# Mutating a minibinder against the UPF0122 protein D7V82_03080

The target is the bacterial UPF0122 protein D7V82_03080, possibly a single domain of it. Its site is largely helical, with hydrophobic side chains flanked by charged ones.

Target sequence: MMEQTRKGEGLEERIELSLLYDFYGALLKENQQRMFEASVLEDYNFTEIAEEEGISRQGAYDAIKRAAKQLRVYEEKLGLVAKFERQKELVKALHNELQGLGVPEEEERWKRVFKILEDILEE

Starting binder sequence: SAEREERRRQSQRIVEAAPTMSSEEVLAEALRAAEEGRPEQAIVYLAAKLVQNPGEMLGPVDREKAKEVLDLVAESGKFSTLRAFPLKDLLGVN

Here is the predicted structure of the unmutated complex.
Amino acid sequence: MMEQTRKGEGLEERIELSLLYDFYGALLKENQQRMFEASVLEDYNFTEIAEEEGISRQGAYDAIKRAAKQLRVYEEKLGLVAKFERQKELVKALHNELQGLGVPEEEERWKRVFKILEDILEE
Amino acid sequence: SAEREERRRQSQRIVEAAPTMSSEEVLAEALRAAEEGRPEQAIVYLAAKLVQNPGEMLGPVDREKAKEVLDLVAESGKFSTLRAFPLKDLLGVN
């Protein structure tokens, strides 16, 4: 149970870090981008990353943690991830409201409306 | 890959230059990048300037050009409408 909970927490953090990287990753130094991508997006372990970068395992871990901290600083300044998530929640709420109103979903204009909303949410 | 490494090098060059550029210069280079089919570099110019100078690019002329840049980025197919919106919202160009 605790390991499943920690694995679930790790998945949520990885999703958060991936979103932060989507918006701010290009602002990191080149070597931070490589190590962060390898760890968070490609799931390499720190030993493999350290070997590739020619540094210690602790050095790779520290560099990746600093990169994550820097991404959060950028988010603190600009809030782009929060804006992205807020817009996604609004689109979901609109979709739910339309379903709750019982609009004629088979009508061609309503099909196009739902298609638009679903495409936005898949983005 | 060599392509990823080149992209990272280009982003680093932009990040080093953008904070010392005026808003007008940043927007001109971002527009050029977007028009030349490099919307990711356009985003890096904007983001790099904003994280150093969060209040810049909010005048009417800057907002108009920023909207032009971000519309091109959204039309590129490389960024979703939902992923382009946060910068549009931050800059007041929705």
């Amino acid at each position: 149970m605790m390991e499943q909970t920690r694995k679930g927490e790790g998945l949520e953090e990885r999703i958060e870090l991936s979103l932060l990287y989507d918006f701010y990753g290009a602002l990191l130094k080149e070597n931070q981008q490589r190590m962060f991508e390898a760890s968070v997006l490609e799931d390499y372990n720190f030993t493999e990353i350290a070997e590739e970068e020619g540094i210690s395992r602790q050095g790779a871990y520290d560099a990746i943690k600093r990169a994550a901290k820097q991404l959060r600083v950028y988010e603190e300044k600009l809030g782009l991830v929060a804006k992205f998530e807020r817009q996604k929640e609004l689109v979901k709420a609109l979709h739910n409201e339309l379903q709750g109103l019982g609009v004629p979903e088979e009508e061609e204009r309503w099909k196009r409306v739902f298609k638009i909303l679903e495409d936005i949410l898949e983005e | 890959s060599a392509e990823r490494e080149e992209r990272r090098r280009q982003s680093q060059r932009i990040v080093e230059a953008a904070p010392t550029m005026s808003s007008e210069e940043v927007l001109a280079e971002a527009l050029r990048a977007a028009e030349e089919g490099r919307p990711e570099q356009a985003i890096v110019y904007l983001a790099a300037k904003l994280v150093q100078n969060p209040g810049e690019m909010l005048g009417p002329v800057d907002r108009e050009k920023a909207k032009e840049v971000l519309d091109l980025v959204a039309e590129s197919g490389k960024f979703s409408t939902l992923r382009a919106f946060p910068l549009k919202d931050l800059l007041g160009v929705n």

Every structure and binding effect described here comes from computation, not measurement.

The 94-residue binder starts out using three helices. Helix 1 faces a polar patch that includes target Glu30, Gln33, Arg34 and Glu37. Helix 3 meets target Leu27, Tyr74 and Leu78, while helix 5 lies across target Phe23, Leu80, Lys83 and Phe84. Each mutant is made from the best design so far, the incumbent, and compared with it.

## Q12E and M57E

With Q12E in helix 1 and M57E in a loop, the modelled interface deteriorates sharply. Binder Gln12 only grazes target Glu30, and Met57 has no lasting contact. The mutant cannot be placed reliably on the target, so contacts do not explain the loss. The starting design remains the incumbent.

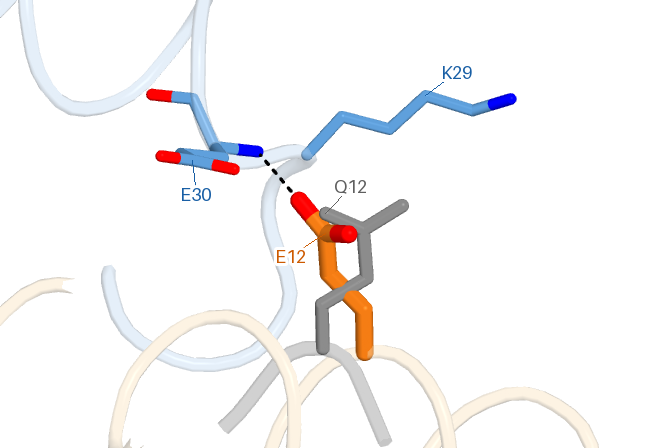
Q12E near target Lys29 and Glu30, with the old side chain gray, the new one orange and target residues blue. These views use one predicted model apiece and draw its polar contacts as dashes; only those that persist from model to model count as bonds in the text.

## L50K and F85L

L50K in helix 3 and F85L in helix 5 leave predicted affinity about level. Binder Lys50 rests against target Leu78 as the leucine did, presumably through its hydrocarbon stem, and Leu85 keeps the contact with target Gln87. Binder Val51 loses its contact with target Leu27 and its backbone hydrogen bond to Lys77. Neither mutation is kept.

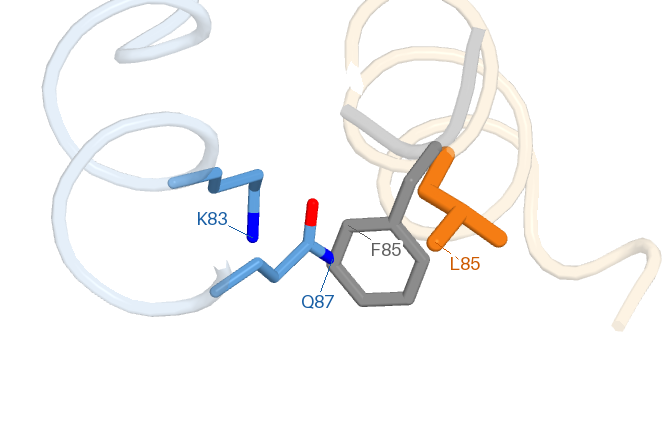
F85L beside target Lys83 and Gln87.

## Q12E, A47L and L50K

Combining Q12E in helix 1 with A47L and L50K in helix 3 is predicted to boost binding. Where glutamine hardly reached the target, Glu12 lies against target Lys29 and hydrogen-bonds to the backbone of Glu30, despite the nearby like charge. Binder Leu47 offers target Leu27 more hydrophobic surface than alanine did, while Lys50 now only brushes target Leu78. Binder Val51 trades target Leu27 and Leu78 for packing against Lys77, losing its hydrogen bond there.

Positions 12 and 47 are plausible sources of the gain, but neither is isolated. Q12E, part of the earlier loss, is evidently acceptable in this company. All three mutations pass into the new incumbent.

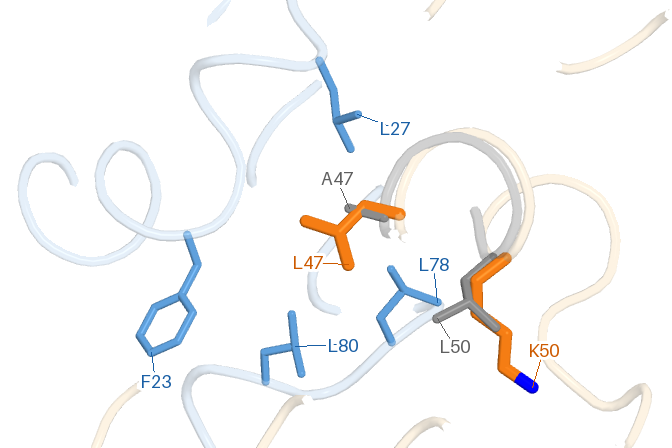
A47L and L50K among target Phe23, Leu27, Leu78 and Leu80.

## R4E and E5D

The helix 1 mutant carrying R4E and E5D ranks about the same and is set aside. Reversing the charge at position 4 removes salt bridges to target Glu37 and Glu42, while the shorter Asp5 retains the bridge to target Arg34. Binder Arg4 may contribute little, as is common for ion pairs exposed to water.

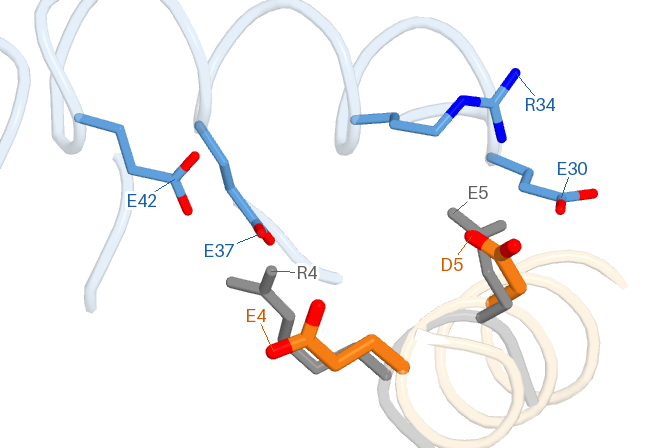
R4E and E5D with target Glu30, Arg34, Glu37 and Glu42.

## L47R and R83S

After L47R in helix 3 and R83S in helix 5, predicted affinity falls steeply. In the incumbent, Leu47 touches target Leu27, and Arg83 lies against target Phe23 and Phe84 while pairing with Asp22. The mutant has no dependable pose. A charge forced onto a hydrophobic patch is a likely cost, though serine's short reach could matter too. Both are discarded.

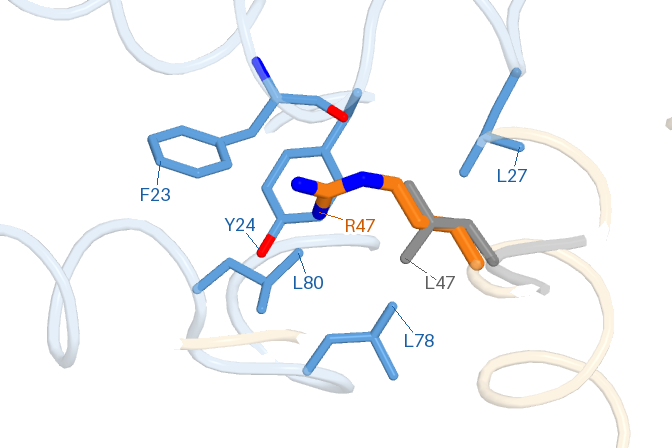
L47R laid onto the earlier design's pose, near target Phe23, Tyr24, Leu27, Leu78 and Leu80.

## V51Q and L82I

V51Q in helix 3 and L82I in helix 5 make no clear difference to predicted binding. Binder Gln51 keeps target Tyr74, adds Leu78 and hydrogen-bonds to Lys77, which valine simply leaned on. Binder Ile82 keeps target Phe84, Gln87 and Ile120 and adds Lys88 and Glu123. The extra contacts bring no evident advantage, and the incumbent stands.

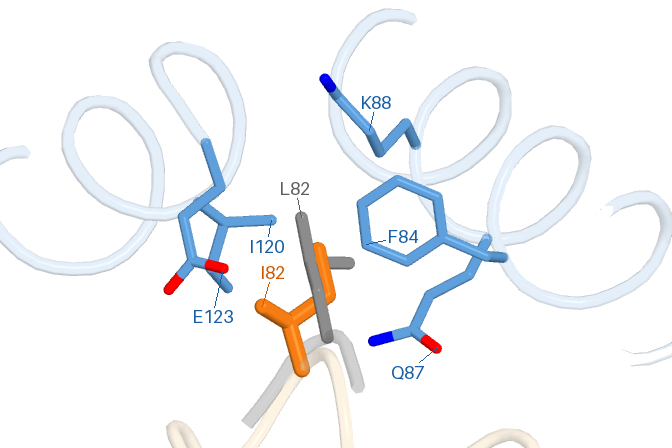
L82I amid target Phe84, Gln87, Lys88, Ile120 and Glu123.

## E40H and P86A

E40H in helix 3 and P86A in helix 5 give a better predicted binder. Position 40 has no stable target contact before or after. Binder Pro86 touches target Leu80, Lys83 and Phe84, whereas Ala86 retains only the last. Nearby, binder Thr81 gains packing against target Ile120 and hydrogen bonds to Glu123, although binder Arg83 loses its salt bridge to target Asp22.

Alanine supplies the backbone NH that proline lacks and may let helix 5 settle more favorably, but a contribution from E40H cannot be excluded. Both mutations are carried forward.

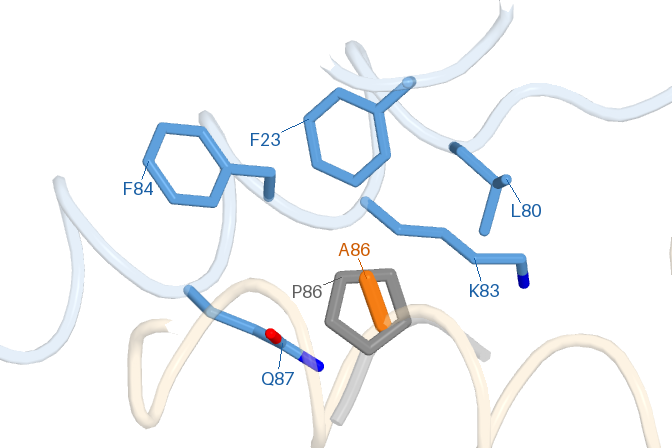
P86A with target Phe23, Leu80, Lys83, Phe84 and Gln87.

## R4V and F85L

With R4V in helix 1 and F85L in helix 5, the modelled interface holds steady. Valine gives up the salt bridges to target Glu37 and Glu42, again suggesting that they are dispensable. Either side chain at binder position 85 merely skims target Gln87. The incumbent is unchanged.

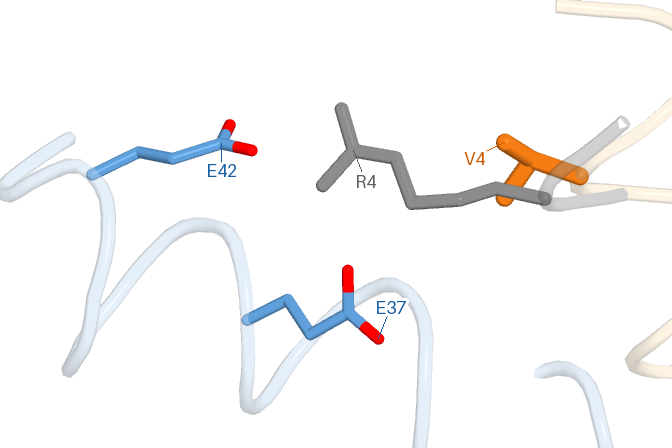
R4V opposite target Glu37 and Glu42.

## R8Q, L47M and P54Y

R8Q in helix 1, L47M in helix 3 and P54Y in the following loop are predicted to diminish binding greatly. Binder Gln8 replaces a salt bridge to target Glu37 with a hydrogen bond and leaves target Arg34, which also loses its pairing with binder Glu5. Met47 keeps target Leu27 but not Leu80, and Tyr54 keeps target Lys77 but not Leu78. Charge pairing and hydrophobic packing change together, so the cause is unresolved. None is kept.

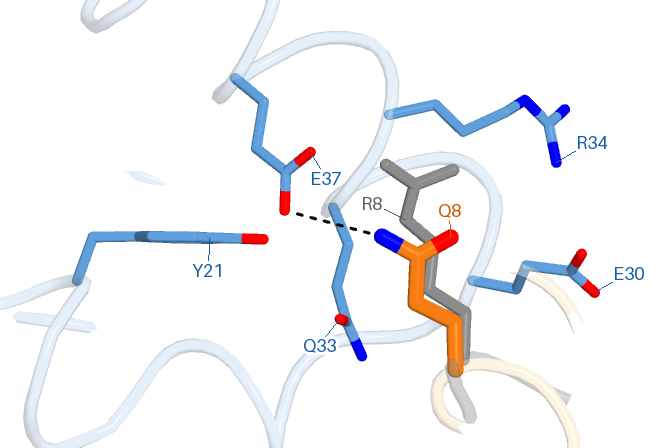
R8Q among target Tyr21, Glu30, Gln33, Arg34 and Glu37.

## E5D and L82V

E5D in helix 1 and L82V in helix 5 yield a comparable predicted binder, which is not adopted. This time Asp5 misses the salt bridge to target Arg34. Binder Val82 no longer reaches target Ile120 but still meets Phe84, Gln87 and Lys88. Binder Arg83 regains its bridge to target Asp22, perhaps offsetting these losses.

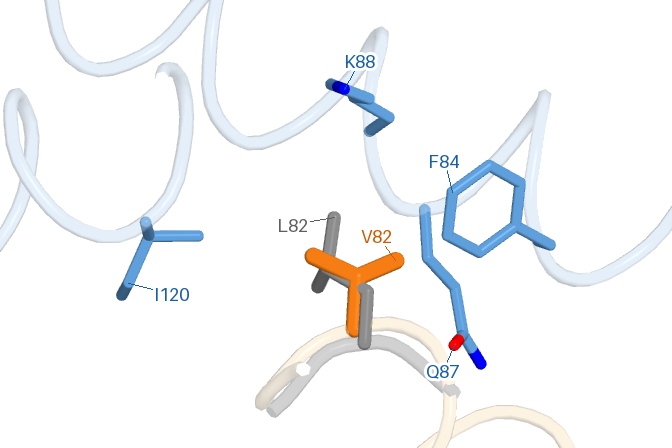
L82V against target Phe84, Gln87, Lys88 and Ile120.

## P54H and L90W

The mutant with P54H in the loop and L90W in helix 5 ranks far worse and is dropped. Binder His54 abandons proline's packing against target Lys77 and Leu78. Trp90 keeps target Leu78 and Leu80, adding Lys83 and a hydrogen bond to the Leu78 backbone. Meanwhile, binder Leu47 and Val51 lose target Leu80 and Lys77, respectively. Either the altered loop or the bulky indole could be displacing helix 3.

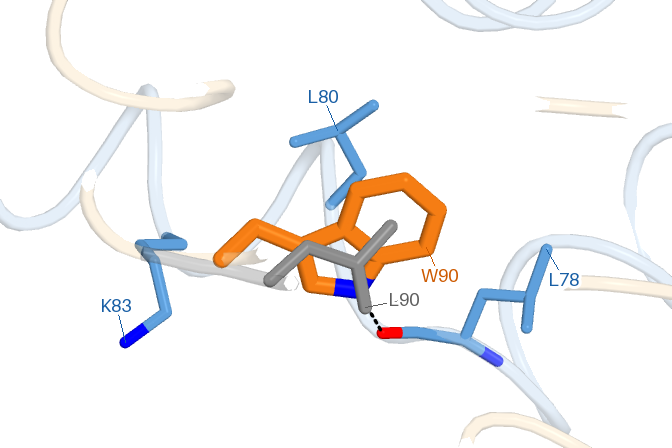
L90W beside target Leu78, Leu80 and Lys83.

## L82E and A86W

When helix 5 takes L82E and A86W, the modelled interface deteriorates badly. Binder Glu82 loses target Lys88 and Ile120 and brings a negative charge close to Glu123. Trp86 leaves alanine's partner, target Phe84, for Lys83 and a hydrogen bond to Gln87. Repulsion and crowding are both plausible causes, and neither mutation is retained.

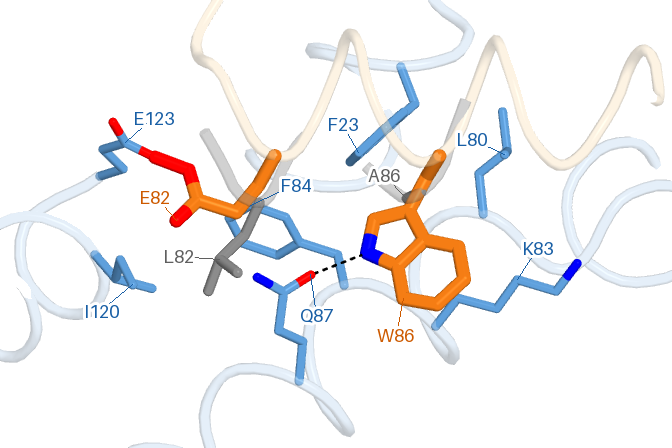
L82E and A86W with target Phe23, Leu80, Lys83, Phe84, Gln87, Ile120 and Glu123.

## E12R and A86Q

E12R in helix 1 and A86Q in helix 5 produce a poorer predicted binder. Arg12 lies along target Lys29 and Glu30, relieving the like-charge pairing but losing the backbone hydrogen bond. Gln86 keeps target Phe84 and adds Lys83 and a hydrogen bond to Gln87, yet binder Leu47 and Leu87 both lose target Leu80. A longer side chain at 86 may prop the hydrophobic surfaces apart. The incumbent stays.

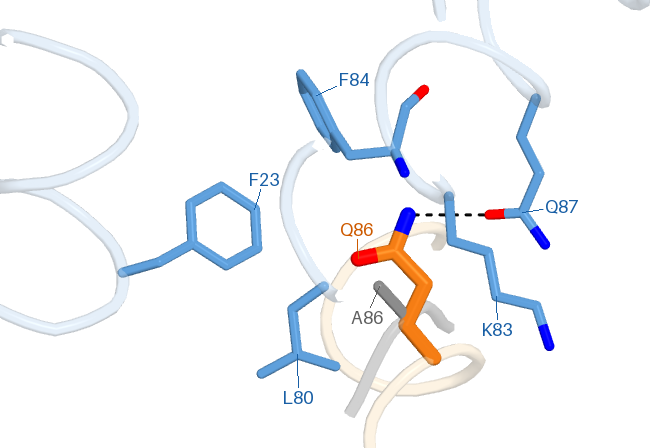
A86Q near target Phe23, Leu80, Lys83, Phe84 and Gln87.

## R8N and P54Y

With R8N in helix 1 and P54Y in the loop, predicted affinity falls a long way. Binder Arg8 spans target Glu30, Gln33, Arg34 and Glu37, whereas Asn8 reaches only Gln33. Binder Glu5 again loses its bridge to target Arg34, and Leu47 loses target Leu80. Tyr54 preserves proline's contacts with target Lys77 and Leu78, which casts suspicion on position 8 without clearing the tyrosine. Both are rejected.

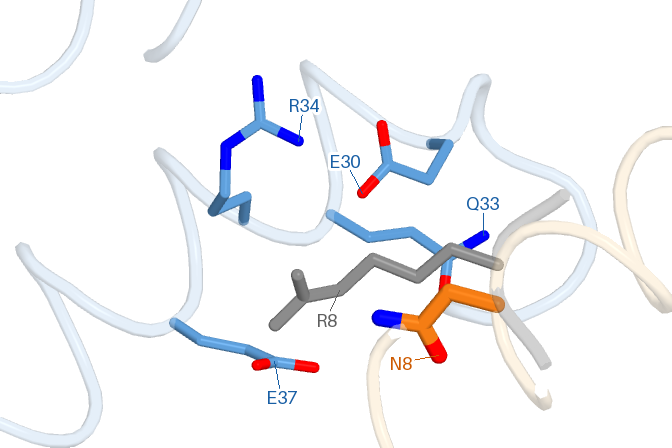
R8N facing target Glu30, Gln33, Arg34 and Glu37.

## M57E and R83F

M57E in a loop and R83F in helix 5 are predicted to leave binding much as it is. Position 57 still makes no lasting contact, so the earlier loss with Q12E and M57E remains unexplained. Binder Phe83 gives up arginine's hydrogen bond to the backbone of target Asp22 but stays against Phe23, suggesting that nonpolar contact suffices here. Neither is carried forward.

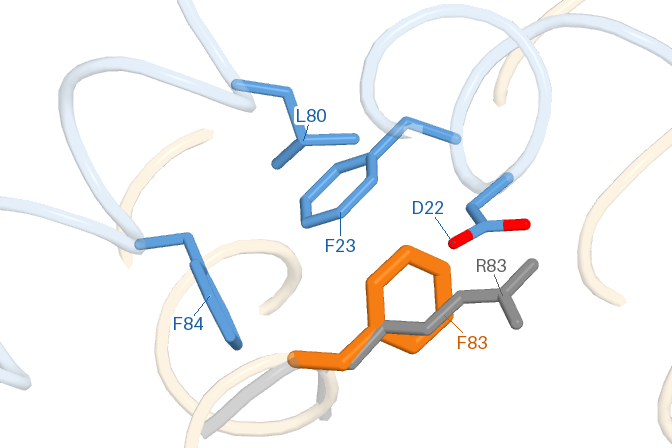
R83F with target Asp22, Phe23, Leu80 and Phe84.

## L82W and L90W

Placing L82W and L90W in helix 5 makes a much poorer predicted binder. Trp82 keeps leucine's partners and adds target Val91, plus hydrogen bonds to Glu123 and the Ile120 backbone. Trp90 again bonds to the backbone of target Leu78. However, binder Leu47, Val51 and Thr81 lose target Leu80, Lys77 and Ile120, respectively. The large rings may gain local contacts at the expense of the overall fit, and both are discarded.

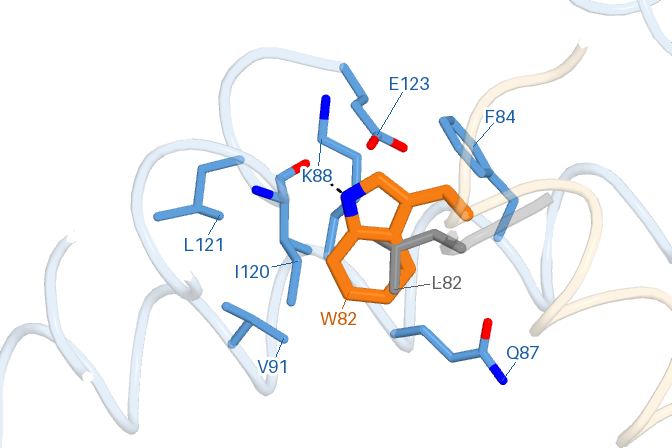
L82W among target Phe84, Gln87, Lys88, Val91, Ile120, Leu121 and Glu123.

## E5Q, E12T and L82F

E5Q and E12T in helix 1, together with L82F in helix 5, rank level with the incumbent, which stays. Gln5 loses the salt bridge to target Arg34, and Thr12 loses the hydrogen bond to target Glu30. In possible compensation, binder Ser11 bonds to target Gln33 and the Ala26 backbone, while Phe82 extends leucine's contacts to target Val91 and Leu121.

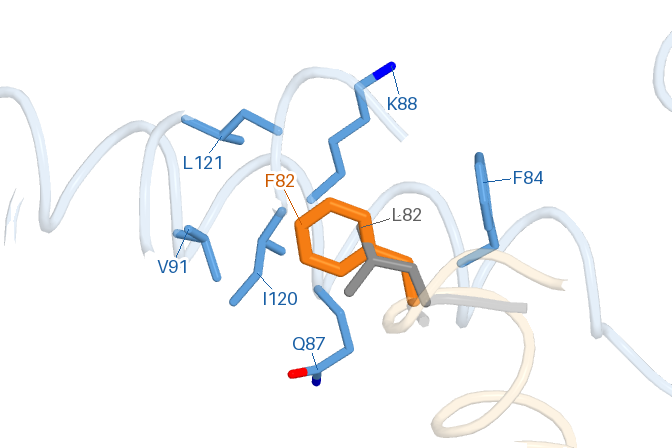
L82F amid target Phe84, Gln87, Lys88, Val91, Ile120 and Leu121.

## P54L and D89S

P54L in the loop and D89S in helix 5 are predicted to diminish binding severely. Binder Leu54 leaves target Lys77 and only grazes Leu78, suggesting that hydrophobicity cannot replace proline's compact, rigid ring. Ser89 also forfeits aspartate's packing and salt bridge with target Lys83, so either mutation could be responsible. Neither is kept.

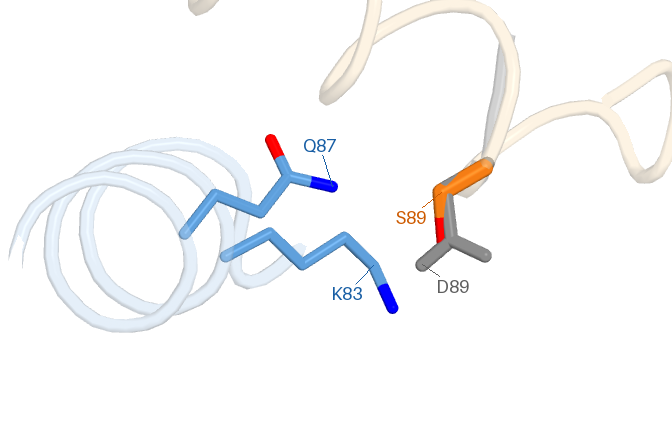
D89S near target Lys83 and Gln87.

## D89Q and L90Y

The helix 5 mutant with D89Q and L90Y ranks worse and is set aside. Gln89 still touches target Lys83 but exchanges the salt bridge for a hydrogen bond to Gln87. Tyr90 keeps target Leu78 and Leu80 and adds Lys83. As with tryptophan at 90, binder Leu47 loses target Leu80 and Val51 loses target Lys77, so crowding may compound the lost charge.

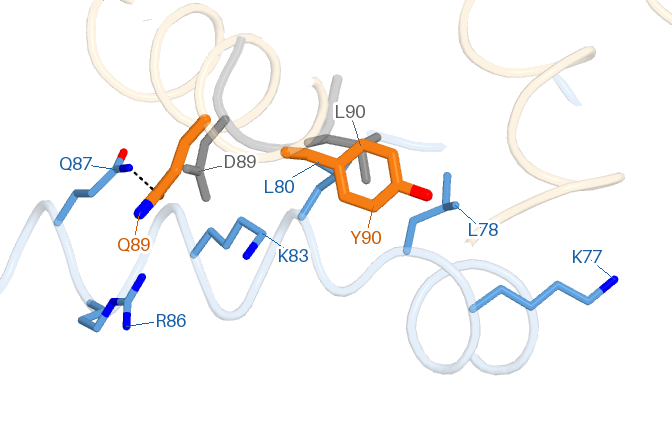
D89Q and L90Y with target Lys77, Leu78, Leu80, Lys83, Arg86 and Gln87.

## The final design and what the predictions favor

The best design carries Q12E, E40H, A47L, L50K and P86A, and is a far better predicted binder than the start.

Final binder sequence: SAEREERRRQSERIVEAAPTMSSEEVLAEALRAAEEGRPHQAIVYLLAKKVQNPGEMLGPVDREKAKEVLDLVAESGKFSTLRAFALKDLLGVN

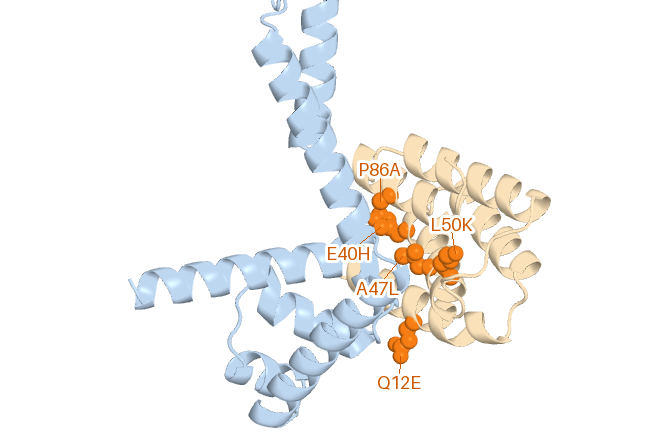
The final complex, with the target pale blue, the binder pale orange and side chains that differ from the start as orange spheres.

Because mutations are tested in combination, preferences at single positions are inferences. The predictions favor moderately sized aliphatic side chains over target Leu27, Leu78 and Leu80, supplied by binder Leu47, Leu87 and Leu90. They favor a small alanine at 86 against target Phe84, and proline at 54 against target Lys77 and Leu78; every mutant replacing that proline ranks far worse. Binder position 82 suits a hydrophobic residue, from valine to phenylalanine in size.

Around this core, the favored design keeps a long, positive Arg8 paired with target Glu37 and a negative Asp89 paired with target Lys83. Binder positions 4, 5 and 85 appear permissive, and 83 accepts arginine or phenylalanine against target Phe23.

The predictions disfavor combinations that put arginine at 47, glutamate or tryptophan at 82, long side chains at 86 or aromatic rings at 90. Added contacts at one position seem a poor trade when they loosen the packing around target Leu80.